Mutating a nanobody against a Pseudomonas immunity protein

The nanobody covered a mostly helical surface on its target, the immunity protein of a Pseudomonas contact-dependent growth inhibition system. Two stretches of the target chain formed this surface, presenting aliphatic side chains and a pair of asparagines among positively charged arginines and a lysine. Nothing was measured at the bench: all structures and binding effects were computed.

Target sequence: MEDLCRAIRQDICTSELLPIAVSELDKDVLIGFMNDAELLSGVCRLPLRYWKDNSLLAQKMLAILKRDEGLIAADSDAVGFSKALENNLCAVLLRLEC

Starting nanobody: QVQLQESGGGLVQAGGSLRLSCAASGRTDDVYAMGWFRQAPGKEREFVAAVLWDGGTTYYADSVKGRFTISRDNAKNTVFLQMNSLKPEDTAVYYCAGSEIVTYVDDESYISYWGKGTQVTVSS

Residues are numbered sequentially along each chain, without an antibody numbering scheme. Each trial introduced one mutation into the parent sequence, meaning the best design up to that point.

1. With Y32K, the target was predicted to be held far more weakly. In the parent sequence, Tyr32 of CDR1 lay against the target's Leu48, Ala91, Val92 and Arg95, spanning both stretches of the site. The variant had no reliable pose, but lysine presumably made a poor substitute for the ring on a largely nonpolar patch beside an arginine.

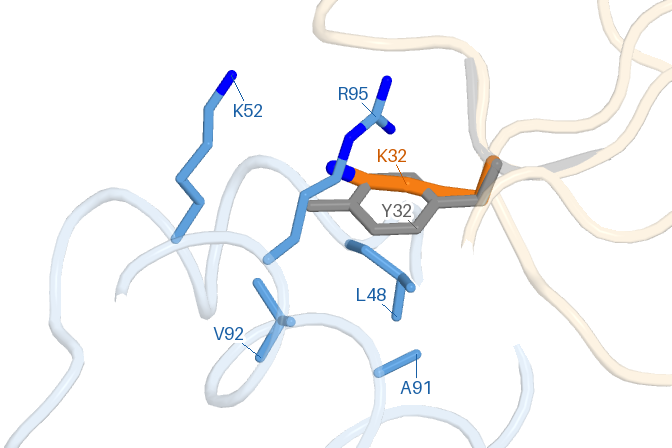
Y32K laid onto the parent's pose, with the old side chain gray, the new one orange, and target Leu48, Lys52, Ala91, Val92 and Arg95 blue. Here and below, any dashes link polar atoms that lie close in one sampled model; only those that persist from model to model count as bonds in the text.

2. Once mutated by W53I, the nanobody was expected to bind much less strongly. Trp53 in CDR2 had rested on target Leu94 and Arg95, and without it the complex could not be modelled with confidence. An indole offers a broad face to both leucine and arginine, which a short, branched side chain probably could not replace.

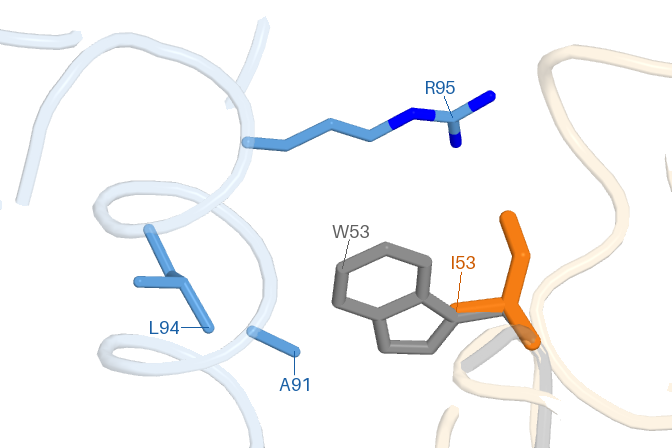
W53I beside target Ala91, Leu94 and Arg95.

3. The model suggested that Y104L hindered recognition of the target. Tyr104 in CDR3 had packed against target Arg45 and Ala84, whereas the placement of the leucine variant was uncertain. Hydrophobicity alone seemed insufficient here, perhaps because a flat ring lies better along an arginine.

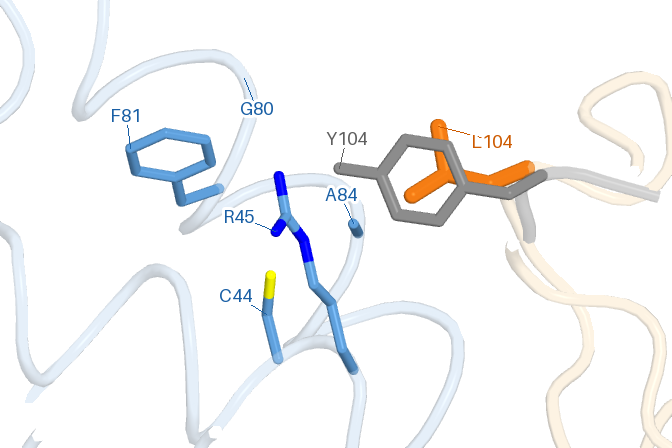
Y104L with target Cys44, Arg45, Gly80, Phe81 and Ala84.

4. The W53Q mutation greatly decreased predicted affinity. No dependable arrangement replaced the tryptophan's contacts with target Leu94 and Arg95. A polar side chain had now failed here as an aliphatic one had, pointing to a need for the ring's size or aromatic character.

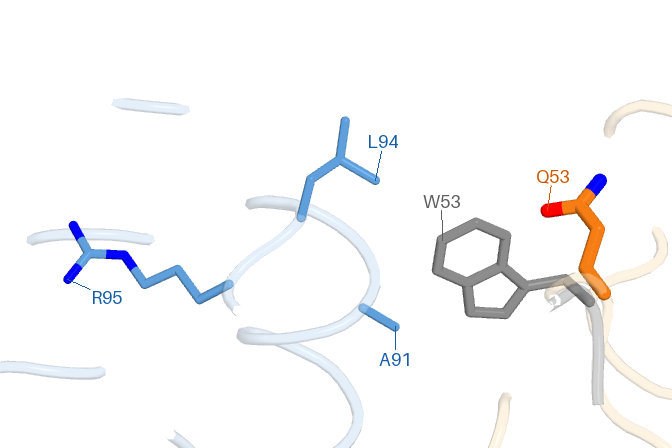
W53Q near target Ala91, Leu94 and Arg95.

5. Computed binding strength for Y32S was far lower than for the parent sequence, and the binding mode became uncertain. Serine kept a hydroxyl but was probably much too short to cover target Leu48, Ala91, Val92 and Arg95 as the tyrosine had.

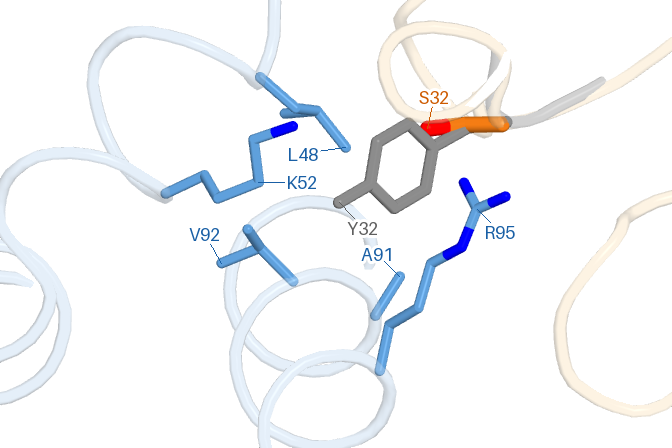
Y32S laid onto the parent's pose, with target Leu48, Lys52, Ala91, Val92 and Arg95.

6. With I101F, the modelled hold on the target was far weaker. Ile101 in CDR3 had touched target Pro47 and Leu48, and the variant found no convincing pose. Both neighbours in the nanobody loop also engaged the target, so there may have been little room for a rigid phenyl ring.

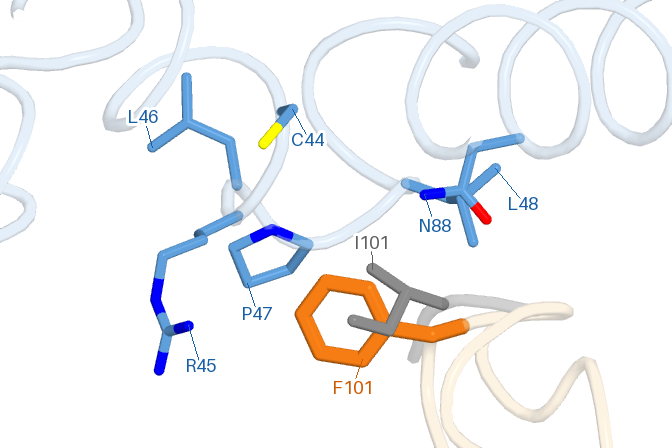
I101F among target Cys44, Arg45, Leu46, Pro47, Leu48 and Asn88.

7. Carrying V31W, the nanobody was predicted to bind much less strongly. Val31 in CDR1 had made a backbone hydrogen bond to target Arg95, and the variant could not be placed reliably. Tryptophan could in principle make the same bond, so the contacts did not explain the loss; its bulk may have disturbed the loop.

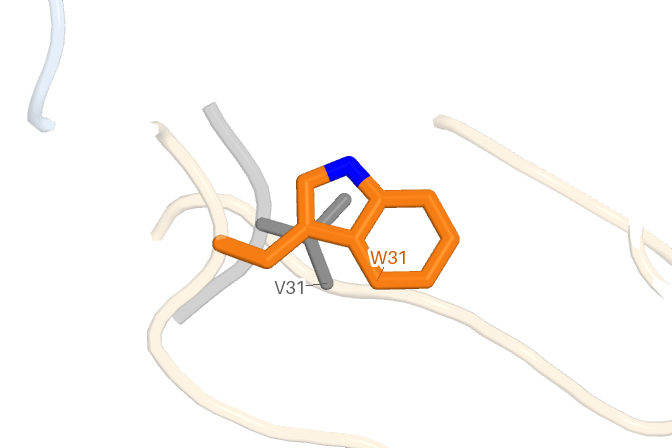
V31W, with no target residue close enough to be drawn.

8. The model indicated that I101S enhanced recognition of the target. The isoleucine's packing against target Pro47 and Leu48 gave way to a hydrogen bond from Ser101 to target Asn88. Taken with the phenylalanine result, this suggested a confined position better suited to a small polar group than to added nonpolar bulk. I101S became part of the parent sequence.

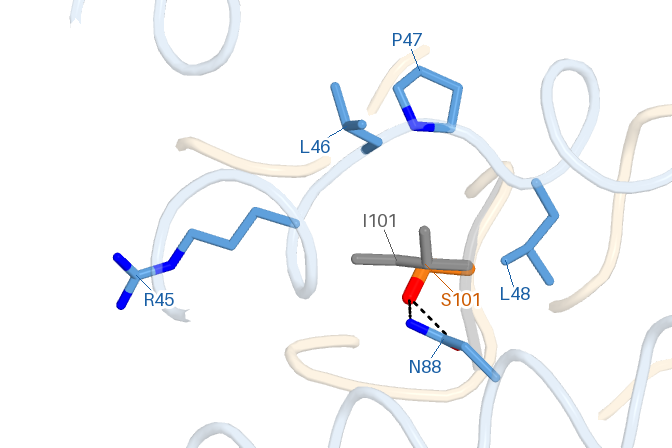
I101S with target Arg45, Leu46, Pro47, Leu48 and Asn88.

9. In CDR3, E100L sharply decreased predicted affinity. Glu100 had lain against target Pro47, made a main-chain hydrogen bond with Leu48 and formed a salt bridge with Arg49. The variant gave no trustworthy pose. Leucine cannot pair with arginine, and losing that polar partnership was a likely cause.

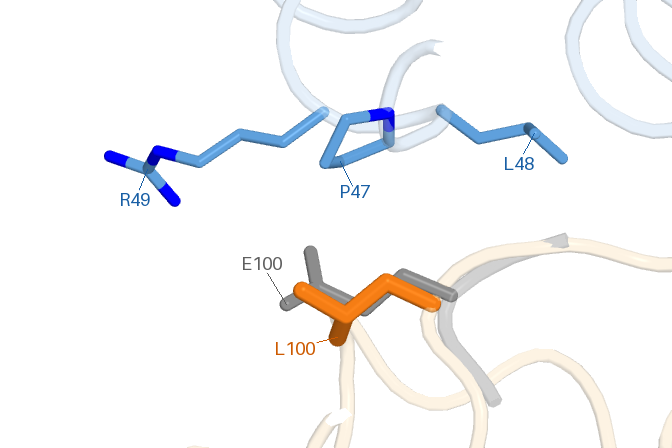
E100L beside target Pro47, Leu48 and Arg49.

10. Modelled binding strength for Y32W seemed about level with that of the parent sequence. Trp32 covered the same target residues as tyrosine: Leu48, Ala91, Val92 and Arg95. However, the nanobody's Asp29 and Val31 lost their backbone hydrogen bonds to target Arg95, and its Asp30 lost a salt bridge to target Lys52. The larger ring may have made up for those losses, but it brought no net gain and Tyr32 stayed.

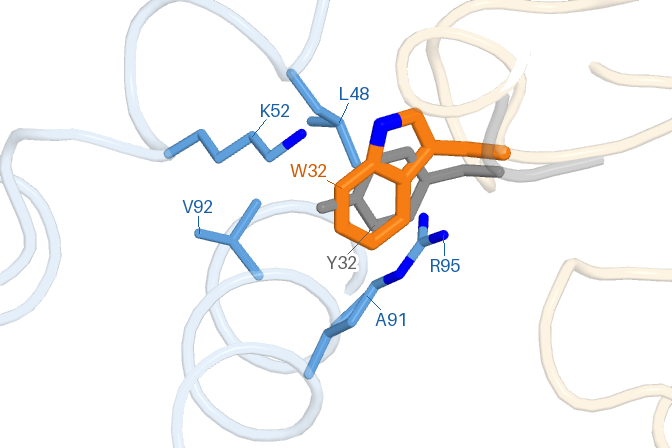
Y32W with target Leu48, Lys52, Ala91, Val92 and Arg95.

11. When W53I was tried again, now alongside Ser101, the target was predicted to be held far more weakly. The pose once more became uncertain without the indole on target Leu94 and Arg95. The gain in CDR3 evidently had not made this CDR2 contact dispensable.

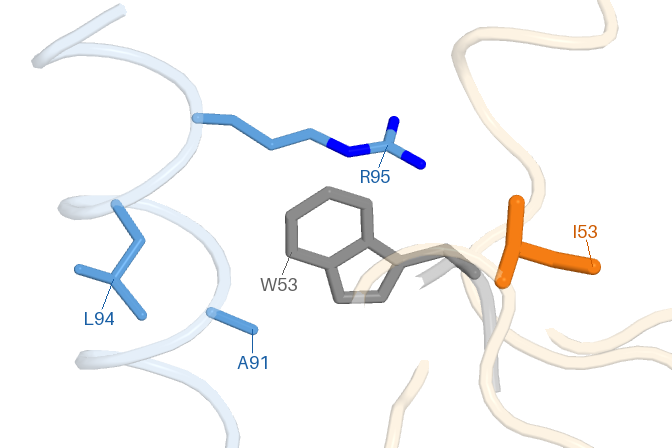
W53I shown with target Ala91, Leu94 and Arg95.

12. Mutated by Y32F, the nanobody was expected to bind far less strongly, and no reliable complex emerged. Tyr32 had shown only packing, against target Leu48, Ala91, Val92 and Arg95, so its contacts did not explain such a cost for removing a hydroxyl. Since tryptophan was tolerated and serine was not, the position may have needed a large ring bearing a polar group.

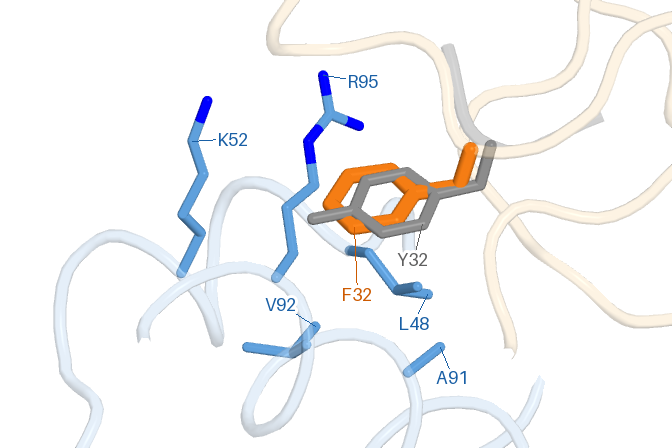
Y32F near target Leu48, Lys52, Ala91, Val92 and Arg95.

13. The model suggested that Y32D severely hindered recognition, leaving the pose unresolved. Aspartate might have complemented target Arg95, but it removed the ring that also covered Leu48, Ala91 and Val92. A short carboxylate would probably be costly to desolvate against those nonpolar side chains.

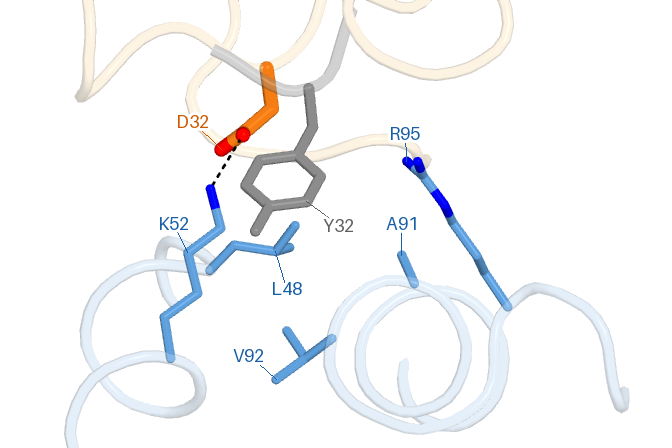
Y32D beside target Leu48, Lys52, Ala91, Val92 and Arg95.

14. The T103K mutation greatly reduced computed affinity. Thr103 in CDR3 had sat against target Ala84 and hydrogen-bonded to Asn88; the lysine variant had no dependable placement. Its long chain was probably ill suited to such close contacts, and it added positive charge to an already basic site.

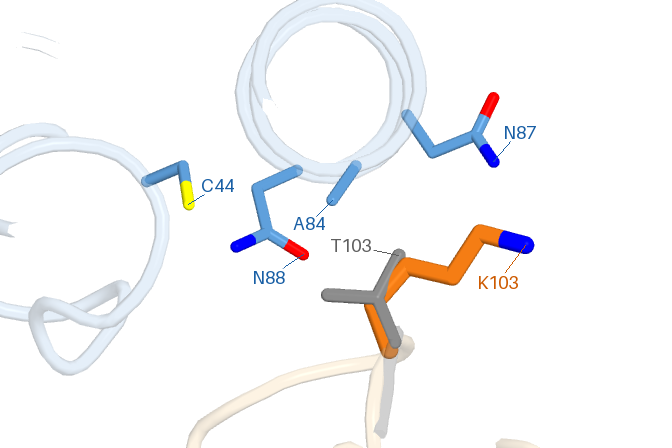
T103K with target Cys44, Ala84, Asn87 and Asn88.

15. Predicted binding strength for Y110Q was higher than for the parent sequence. Like the tyrosine before it, Gln110 in CDR3 both packed against target Arg45 and hydrogen-bonded to it. The gains lay elsewhere: the nanobody's Asp107 formed a salt bridge with that arginine, and its Tyr104 reached target Cys44. The slimmer side chain may have let the loop settle more closely around the arginine. Y110Q was carried forward with I101S.

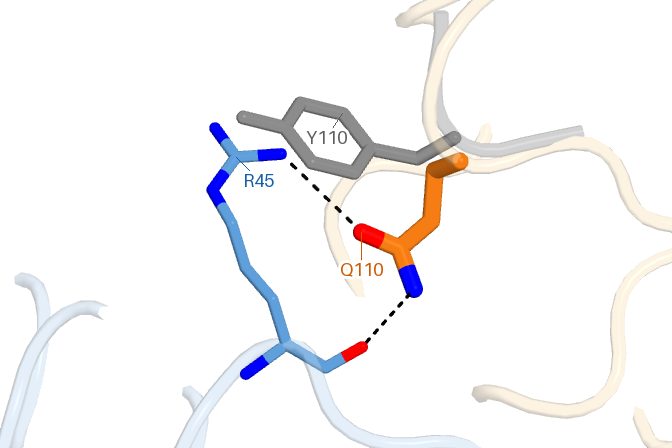
Y110Q beside target Arg45.

16. With E100Q, the target was expected to be held more weakly. Gln100 preserved the contact with target Pro47 and the main-chain bond to Leu48, but met Arg49 with a hydrogen bond in place of the salt bridge. The nanobody's Ser101 also lost its bond to target Asn88. A potentially repulsive approach of framework Arg72 to target Arg95 disappeared, apparently without compensating. The loss was milder than with leucine, suggesting that polarity recovered part of what the charge had provided.

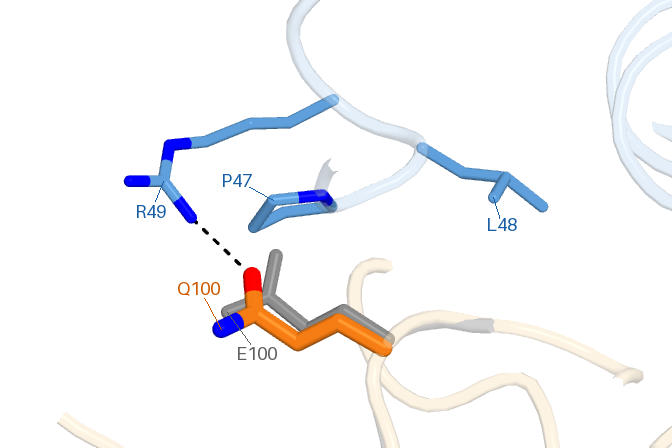
E100Q with target Pro47, Leu48 and Arg49.

17. Bearing T103H, the nanobody was predicted to bind less strongly. Threonine had packed against target Ala84 and Asn88 and hydrogen-bonded to the latter. Histidine still touched Ala84 and made a backbone bond to Asn88, but shifted its other packing to Asn87, where it added a hydrogen bond. As with lysine, a larger residue seemed to fit less well, despite the new bond.

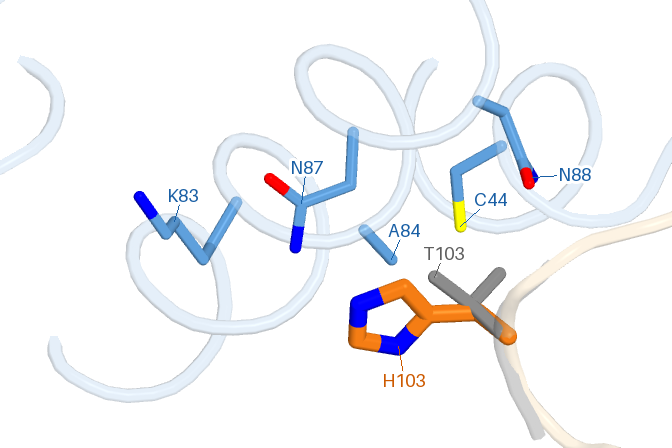
T103H among target Cys44, Lys83, Ala84, Asn87 and Asn88.

18. According to the model, Y32R strongly impaired recognition. No credible pose replaced the tyrosine's seat on target Leu48, Ala91, Val92 and Arg95. Arginine is large and has a planar tip, but like lysine it probably suited neither the nonpolar patch nor the neighbouring positive charge.

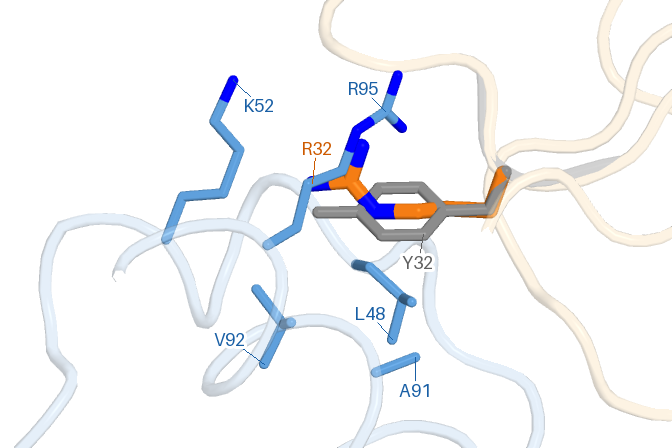
Y32R laid onto the parent's pose, with target Leu48, Lys52, Ala91, Val92 and Arg95.

19. Computed binding strength for Y104G was far below that of the parent sequence. Tyr104 had covered target Cys44, Arg45 and Ala84, whereas glycine made no persistent contact. Target Arg45 also lost its salt bridge with the nanobody's Asp107 and its packing with Gln110, and the nanobody's Thr103 no longer lay against target Asn88. The ring seemed to support this whole stretch of CDR3, and glycine's flexibility may have contributed to a steeper loss than leucine had caused.

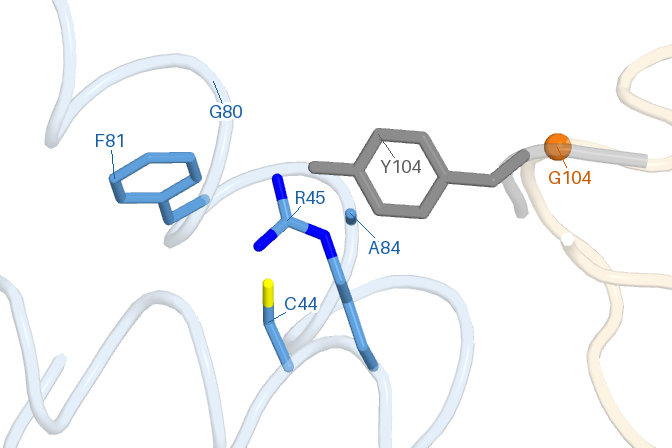
Y104G with target Cys44, Arg45, Gly80, Phe81 and Ala84.

The best design was I101S+Y110Q. It was predicted to bind far better than the starting nanobody, although its interface was modelled with only moderate confidence.

Final nanobody: QVQLQESGGGLVQAGGSLRLSCAASGRTDDVYAMGWFRQAPGKEREFVAAVLWDGGTTYYADSVKGRFTISRDNAKNTVFLQMNSLKPEDTAVYYCAGSESVTYVDDESQISYWGKGTQVTVSS

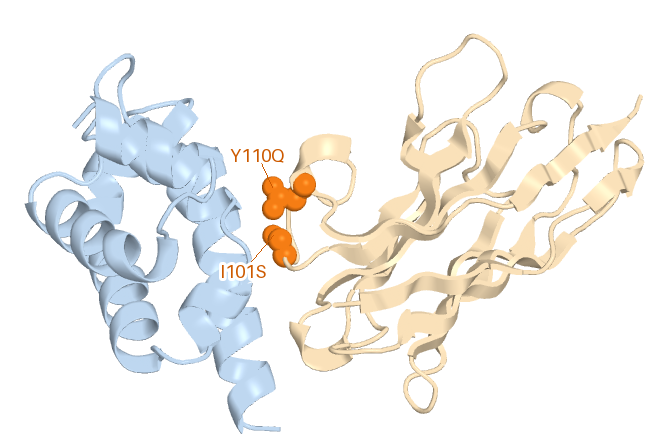
The final complex, with the target pale blue, the nanobody pale orange and the side chains of I101S+Y110Q as orange spheres.

Against this target, the predictions favored large aromatic side chains at three nanobody positions. Tyr32 covered the patch around target Leu48, Ala91 and Val92, and tryptophan was the only tested replacement to match it. Trp53 lay on target Leu94 and Arg95, and Tyr104 on target Cys44, Arg45 and Ala84. Acidic residues met the target's positive charges: Glu100 paired with Arg49 and did better than either neutral substitute, while Asp30 and Asp107, which were never mutated, paired with Lys52 and Arg45.

Elsewhere in CDR3, the predictions favored modestly sized polar residues: Ser101 and Thr103 towards target Asn88, and Gln110 beside target Arg45. They argued against adding bulk at nanobody positions 31, 101 and 103, removing the charge at 100, giving up the rings at 53 and 104, or putting a small residue, a charged one or even phenylalanine at 32.